# Mutating a nanobody against a conserved archaeal protein

The target is a conserved protein from Archaea, or possibly one domain of it: MVEAYLLILARKGRSIDLANKLMRMHWIKKLDLTQGEYDLIAEITAKNENKLVNIVHENIEKLGDVELISPLIVRY

The starting design is a 120-residue nanobody: QVQLVETGGGLVQAGGSLRLSCAASGNISSIFLMGWFRQAPGKQRELVAAINDGRVTMYADSVKGRFTISRDNTKGSVYLQMNSLKPEDTAVYYCAALLESDPDVTNYYWGRGTQVTVSS

Modelled complex:
């Protein structure tokens, strides 16, 4: 299992809508609304690093509400 | 259709606690997300906390660590435990729900709201 934090910048005015879409995703462990350079922090788990990359590219970046994602993979 | 009824609002001194309850009726099995929004006079309605049907939670930064959301999917109820209340928490609190059938996740069902007033 791989754990990661995703720092997410939403399109202007879309952060709540994006958050609601992410709340449907089964790989989400926690989601926080934030202030500053990013709008959301998502805590996710994936089977492996390849699955993590697939989640970011296929499930999140393709949503119309995303401007930028910066993944931070948890090191043990 | 889903109807939402809030209870538990009131007047409390700063540092105090309140527990809000929201009961859903109607097609409660179709509810995917429940949560709480609040609106202070002259301000936009803002998200406070939300919880999905799998117990994943989301909190506004201003309430994190002080508020706890919980949900009973069987009863269709959602709760907000509010601790360490501040005057800035004064607002009308609205229960909200999103249905599984809403592809854009934007068509909230709303309760009528319950007033929370925190005096200094």
């Amino acid at each position: 299992m791989v754990e990661a934090y995703l720092l997410i910048l939403a399109r202007k005015g879309r952060s709540i809508d994006l958050a609601n879409k992410l709340m449907r995703m089964h790989w989400i462990k926690k989601l926080d609304l934030t202030q500053g350079e990013y709008d959301l922090i998502a805590e996710i788990t994936a089977k492996n690093e390849n699955k993590l990359v697939n989640i970011v590219h296929e499930n999140i970046e393709k949503l119309g509400d995303v401007e930028l994602i910066s993944p931070l993979i948890v090191r043990y | 259709q889903v109807q939402l009824v809030e209870t538990g609002g009131g007047l409390v001194q700063a540092g105090g606690s309140l527990r809000l309850s929201c009961a859903a009726s109607g097609n409660i099995s179709s509810i995917f997300l429940m949560g709480w929004f609040r609106q202070a006079p002259g301000k936009q309605r803002e998200l406070v906390a939300a919880i999905n049907d799998g117990r994943v939670t989301m909190y506004a930064d201003s309430v994190k660590g002080r508020f706890t959301i919980s949900r009973d999917n069987t009863k269709g109820s959602v709760y907000l435990q509010m601790n360490s209340l501040k005057p800035e928490d004064t607002a009308v609190y609205y229960c909200a729900a999103l249905l599984e059938s809403d592809p854009d996740v934007t068509n909230y069902y709303w309760g009528r709201g319950t007033q929370v007033t925190v005096s200094s």

Residues are numbered sequentially along each chain, without an antibody numbering scheme. All structures and binding effects here are computed, and only experiments could confirm them.

The nanobody sits against a target helix, spanning Ile16 to Arg24, and a neighbouring strand. Its CDR1 and CDR3 loops meet the helix, while Met58 in CDR2 reaches both elements. From the framework, Leu47 adds hydrophobic packing and Lys64 forms a salt bridge with the target's Asp32. Each round mutates the working design, the best so far, and is compared with it.

1. What happens on changing threonine 57 to valine? This CDR2 residue only grazes the target's Met23 and Leu31. Predicted affinity falls, and the starting design stays. The variant has no reliable pose, so its contacts offer no explanation.

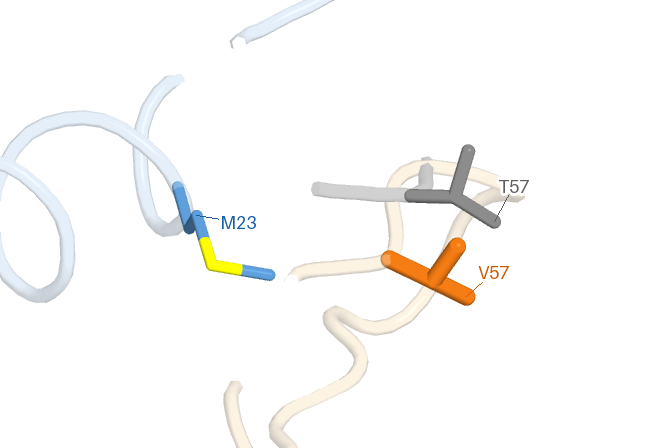
Threonine 57 to valine near the target's Met23, with the old side chain gray, the new one orange and target residues blue, as in all close-ups. The close-ups each come from a single predicted structure, whose polar contacts are dashed; the text goes by what most predictions agree on, which may be fewer bonds.

2. How about tyrosine 59 to lysine, also in CDR2? The tyrosine brushes the target's Leu31, Asp32 and Leu33. The mutation is predicted to be beneficial and joins the working design. Three binder residues gain backbone-to-backbone hydrogen bonds: Lys59 and Asp61 with the target's Leu33, and Thr57 with its Leu31. Replacing the ring may let this stretch settle alongside the target strand, as in a beta sheet.

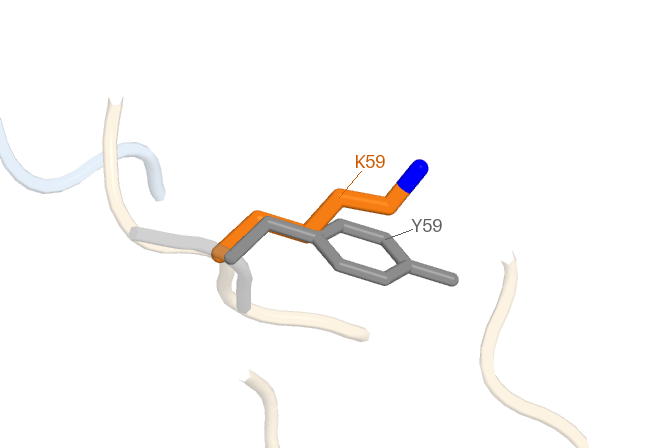
Tyrosine 59 to lysine, with no target residue near enough to draw.

3. What does aspartate 102 to tryptophan do in CDR3? The aspartate's backbone hydrogen-bonds to the target's Arg24. This mutation is expected to hurt badly, and no dependable pose emerges. A bulky ring may disturb the loop, and it removes a negative charge near the arginine.

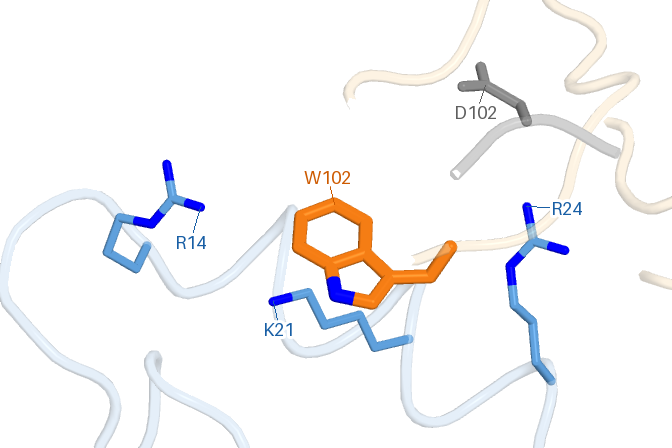
Aspartate 102 to tryptophan beside the target's Arg14, Lys21 and Arg24.

4. What comes of combining leucine 33 to tyrosine, lysine 59 to histidine, leucine 98 to tyrosine and valine 105 to alanine? Lys59 bonds to the target strand, and the other three all touch the target's Asn20, with Val105 also resting on its Asp17 and Lys21. Predicted affinity falls steeply, leaving the pose uncertain. Two new tyrosines could crowd the helix, though no mutation can be blamed individually.

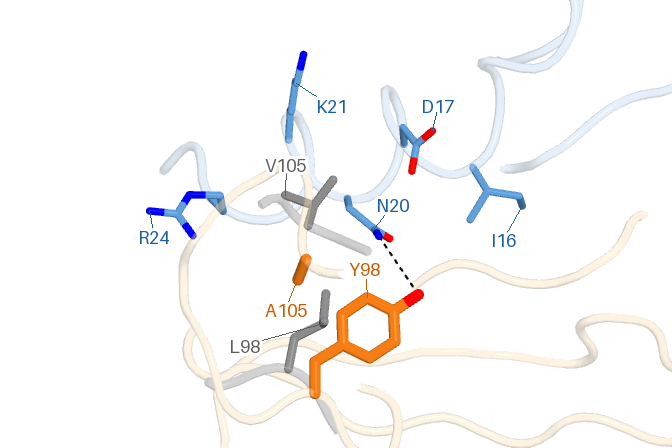
Valine 105 to alanine and leucine 98 to tyrosine around the target's Asp17, Asn20 and Lys21.

5. How does valine 56 to isoleucine fare? The valine nestles against the target's Met23, Ile28 and Lys29. The swap is expected to reduce affinity greatly, and the complex cannot be modelled with confidence. Isoleucine is just one carbon larger, which suggests a site with little spare room.

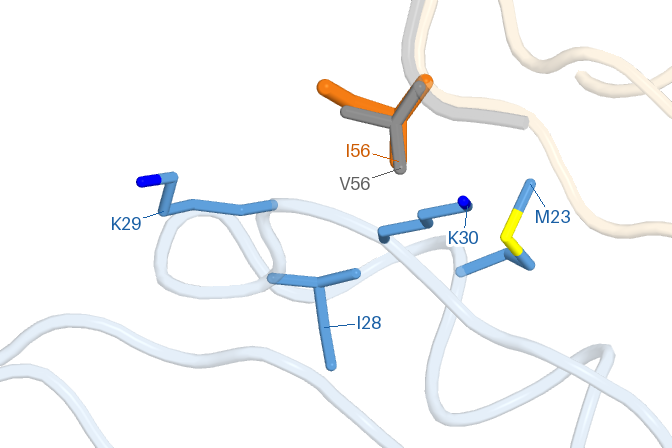
Valine 56 to isoleucine among the target's Met23, Ile28, Lys29 and Lys30.

6. What about lysine 59 to leucine? The lysine's backbone pairs with the target's Leu33. The mutation is predicted to be deleterious, so lysine stays. Leu59 keeps that bond and adds one to the target's Leu31, so the contacts do not explain the loss. Perhaps a positive charge is useful near the target's Asp32.

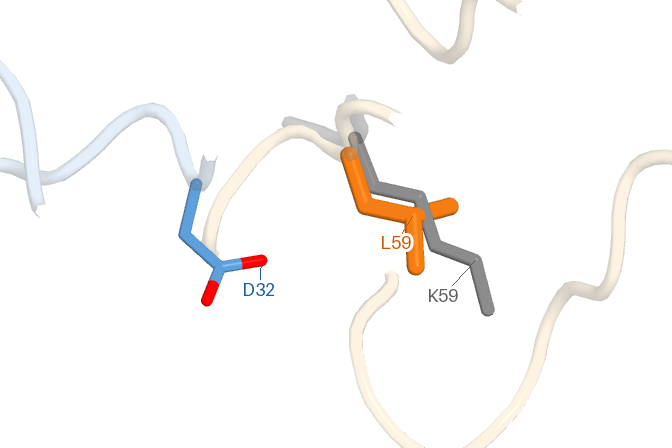
Lysine 59 to leucine next to the target's Asp32.

7. What follows from phenylalanine 32 to leucine, leucine 99 to isoleucine, valine 105 to serine and tyrosine 108 to proline? Phe32 lies on the target's Met23 and Arg24, Leu99's backbone bonds to that arginine, and Val105 and Tyr108 bond to the target's Asn20. The set is expected to hurt severely and yields no trustworthy pose. Losing two aromatic rings may strip packing from the helix.

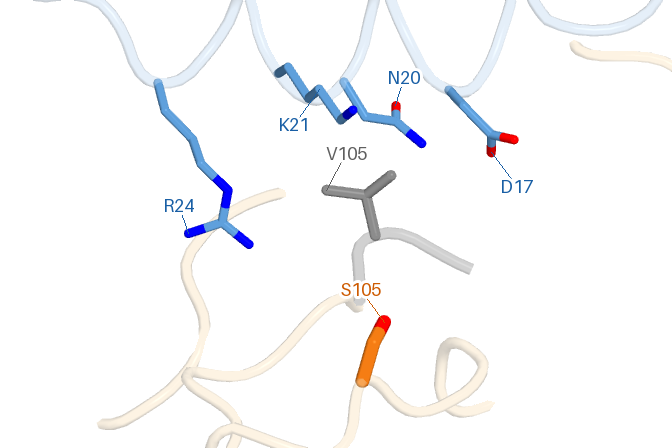
Valine 105 to serine near the target's Asp17, Asn20, Lys21 and Arg24.

8. What is the effect of leucine 33 to asparagine in CDR1? The binder's leucine now makes only light contact with the target's Asn20 and Met23. Predicted affinity drops sharply, with no convincing pose. So little contact hardly accounts for this, but the leucine may support the surrounding loops.

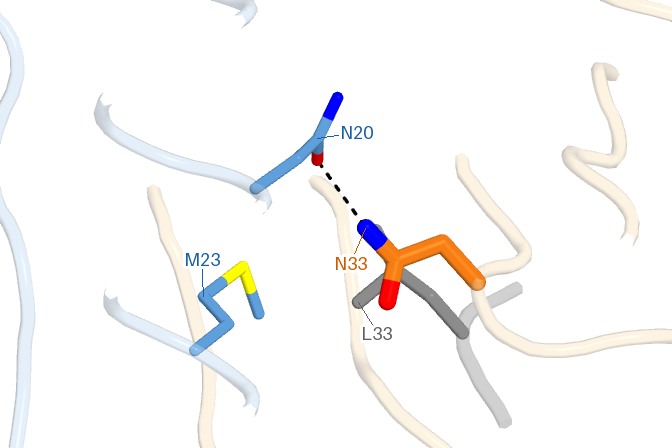
Leucine 33 to asparagine by the target's Asn20 and Met23.

9. How do serine 30 to glycine, threonine 57 to isoleucine, lysine 59 to tyrosine and valine 105 to proline work together? Ser30 has no lasting target contact, Thr57 and Lys59 pair with the strand, and Val105 rests on the helix. They are predicted to be strongly deleterious, and the pose is unresolved. The set undoes round 2, and proline lacks a backbone NH for hydrogen bonding. Either could contribute.

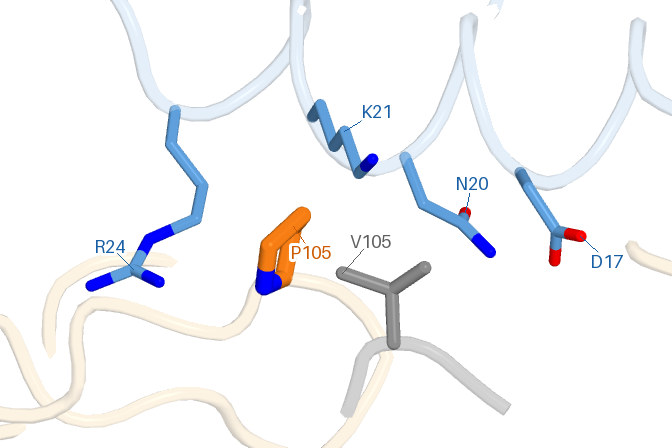
Valine 105 to proline facing the target's Asp17, Asn20, Lys21 and Arg24.

10. What about methionine 58 to asparagine, leucine 98 to proline, leucine 99 to isoleucine and glutamate 100 to aspartate? Met58 packs against the target's Ala19, Met23, Leu31 and Leu33. Leu98 meets the target's Asn20, and the backbones of Leu99 and Glu100 hold its Arg24. Predicted affinity falls, and the nanobody takes a different pose. Asn58 bonds to the Asn20 backbone and touches Met23, Pro98 and, faintly, Asp100 reach the target's His26, and Ile99 has no stable contact. These probably compensate poorly for the lost hydrophobic packing and arginine bonds.

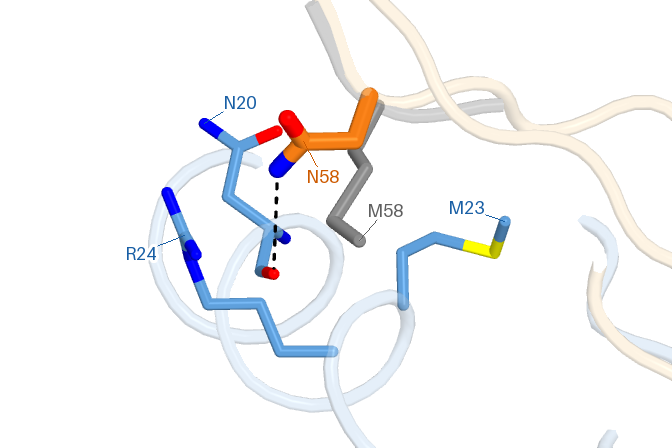
Methionine 58 to asparagine with the target's Asn20, Met23 and Arg24.

11. Where do phenylalanine 32 to glutamate, threonine 57 to tyrosine, glutamate 100 to tryptophan and tyrosine 108 to glutamate lead? The original residues contact the target's Met23 and Arg24, Leu31, Arg24 and Asn20, respectively. A large loss of affinity is predicted, without a credible pose. Charges replacing interface rings and added bulk elsewhere are both plausible causes.

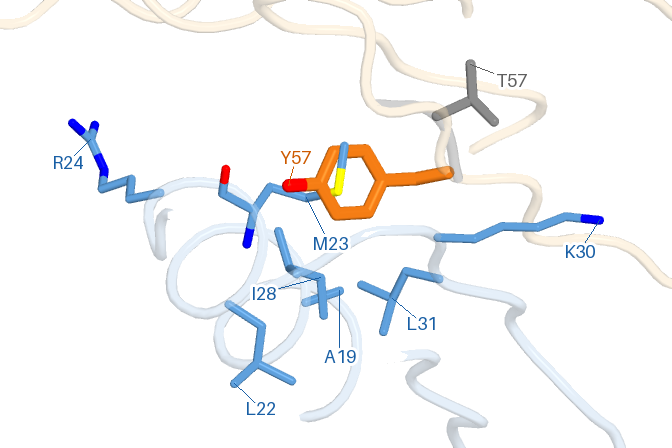
Threonine 57 to tyrosine near the target's Met23, Ile28, Lys30 and Leu31.

12. What does phenylalanine 32 to tyrosine do? The ring lies against the target's Met23 and Arg24. Adding the hydroxyl is expected to reduce affinity drastically, and the pose becomes unreliable. There may be neither space nor a hydrogen-bonding partner for it.

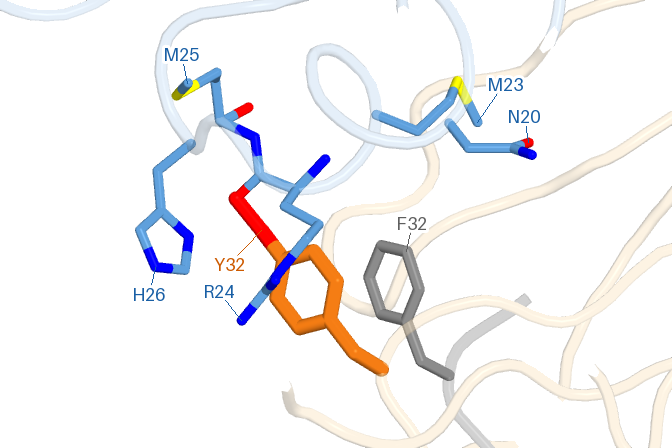
Phenylalanine 32 to tyrosine against the target's Met23, Arg24 and His26.

13. How does threonine 57 to valine fare with Lys59 present? The threonine's backbone now pairs with the target's Leu31. Predicted affinity rises, and the valine is carried forward. It preserves that bond, although the binder's Glu100 loses its bond to the target's Arg24. Valine favors strand geometry, which may pay off only once the pairing exists. That would explain the opposite result in round 1.

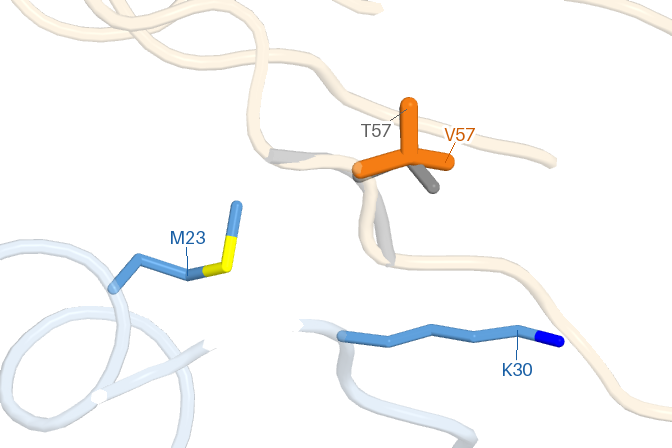
Threonine 57 to valine near the target's Met23 and Lys30.

14. What happens with aspartate 53 to asparagine, arginine 55 to glycine, serine 101 to aspartate and threonine 106 to asparagine? Thr106 skims the target's Asp17, and the others make no consistent contact. The combination is expected to help, and all four enter the working design. Asn106 packs against Asp17 and hydrogen-bonds to both it and the target's Asn20, while Glu100 regains its bond to Arg24. The other three still stay clear. An amide can both donate and accept hydrogen bonds, making Asn106 a likely contributor, but it is not tested alone.

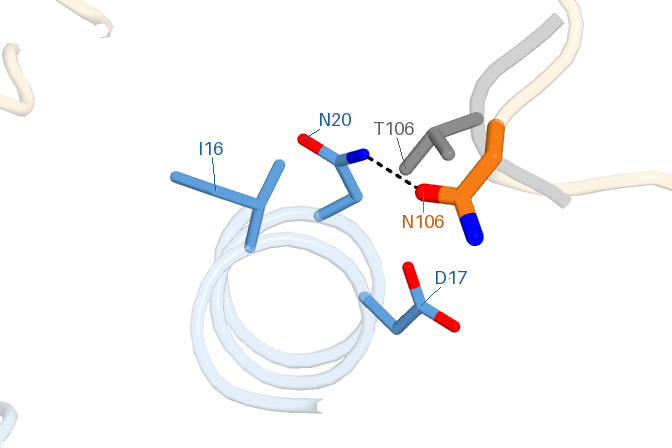
Threonine 106 to asparagine beside the target's Ile16, Asp17 and Asn20.

15. What about phenylalanine 32 to leucine on its own? The phenylalanine still covers the target's Met23 and Arg24. The mutation is expected to reduce affinity and is not kept. Leu32 reaches only Arg24, while the binder's Leu33 picks up Met23 and its Asp102 regains a backbone bond to Arg24. Leucine seems too small to replace the ring fully.

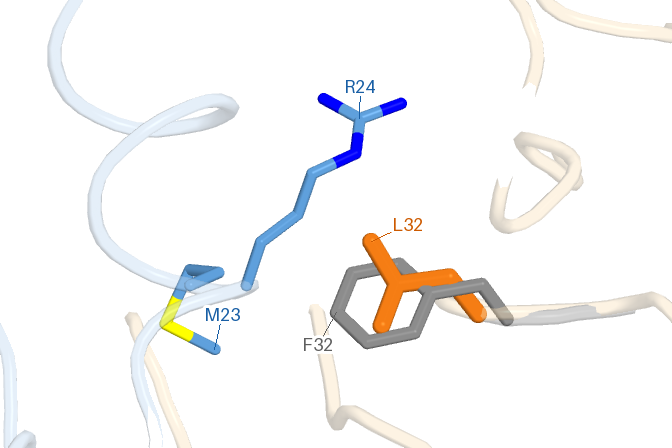
Phenylalanine 32 to leucine at the target's Met23 and Arg24.

16. How do phenylalanine 32 to methionine, alanine 50 to leucine, asparagine 106 to threonine and tyrosine 108 to threonine combine? Phe32 and, marginally, Ala50 touch the target's Met23. Asn106 and Tyr108 bond to its Asn20, and Asn106 also to its Asp17. Predicted affinity plunges, and no pose is secure. Weakened helix contacts or crowding by Leu50 could be responsible.

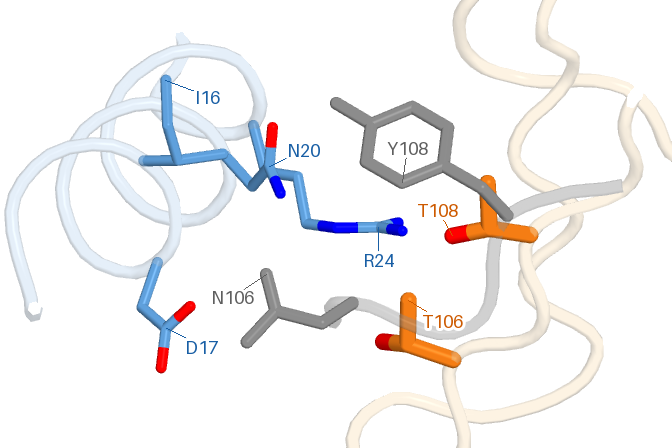
Asparagine 106 and tyrosine 108, each to threonine, near the target's Ile16, Asp17 and Asn20.

17. What does tyrosine 108 to leucine do alone? The tyrosine both leans on and hydrogen-bonds to the target's Asn20. The mutation is predicted to be highly deleterious, with the pose left in doubt. Leucine has neither a flat ring nor a polar tip, and probably suits this amide poorly.

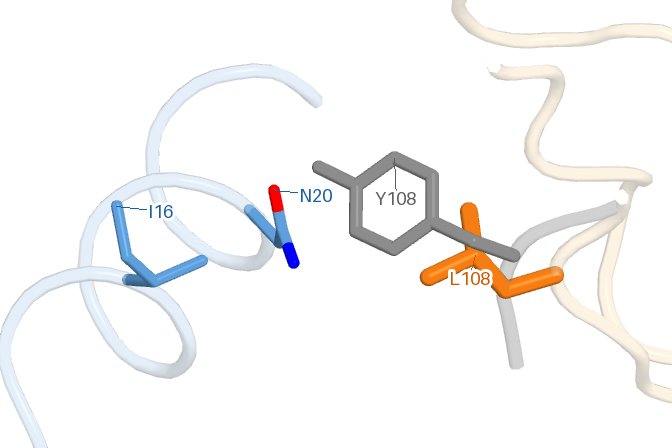
Tyrosine 108 to leucine by the target's Ile16 and Asn20.

18. What comes of valine 56 to threonine, lysine 59 to isoleucine, asparagine 106 to histidine and tyrosine 108 to glutamate? Val56 sits by the target's Met23, Ile28 and Lys29, Lys59 pairs with its Leu31 and Leu33, and Asn106 and Tyr108 hold its Asn20. The set is expected to hurt greatly and gives no firm pose. Strand and helix contacts change together, so the cause cannot be isolated.

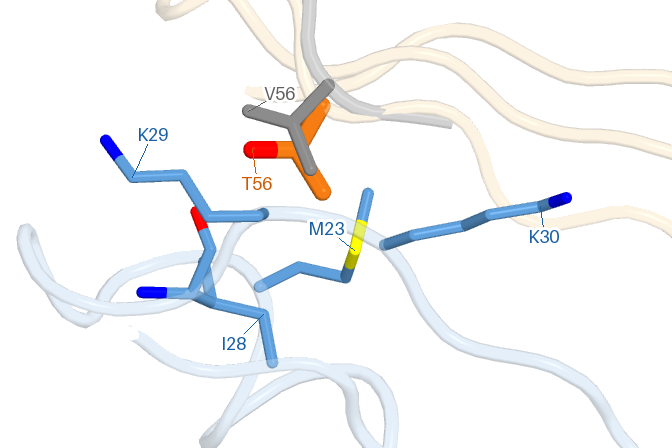
Valine 56 to threonine among the target's Met23, Ile28, Lys29 and Lys30.

The best design overall comes from round 14: QVQLVETGGGLVQAGGSLRLSCAASGNISSIFLMGWFRQAPGKQRELVAAINNGGVVMKADSVKGRFTISRDNTKGSVYLQMNSLKPEDTAVYYCAALLEDDPDVNNYYWGRGTQVTVSS

It carries Asn53, Gly55, Val57, Lys59, Asp101 and Asn106. Its predicted affinity is far above the starting design's, and its interface is modelled with confidence.

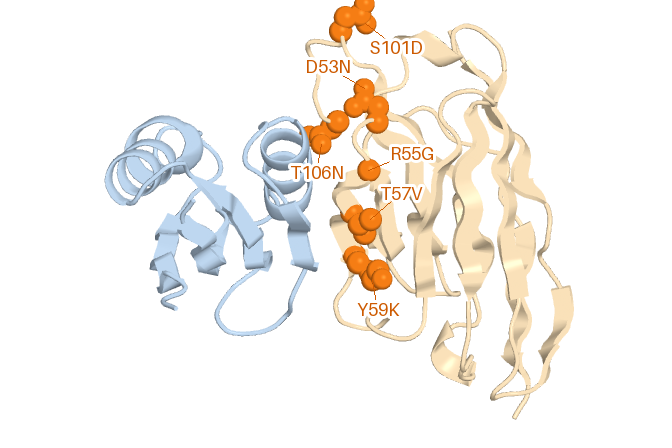
The final complex, with the target pale blue, the binder pale orange and side chains that differ from the start as orange spheres.

So what does this target want? Along its strand, the predictions favor backbone pairing of Leu31 and Leu33 with the binder's Val57, Lys59 and Asp61, with Lys64 forming a salt bridge to the target's Asp32. Around the target's Met23, they favor closely fitted hydrophobic side chains: phenylalanine at binder position 32, valine at 56 and methionine at 58. The target's Asp17 and Asn20 suit polar partners, with Asn106 reaching both and Tyr108 meeting Asn20, while its Arg24 is held by the CDR3 backbone at 99 and 100.

The predictions argue against enlarging binder positions 32, 56 or 102, putting asparagine at 33, and substituting leucine at 32, 59 or 108. Position 57 depends on context, with valine favored only after the strand pairing is in place.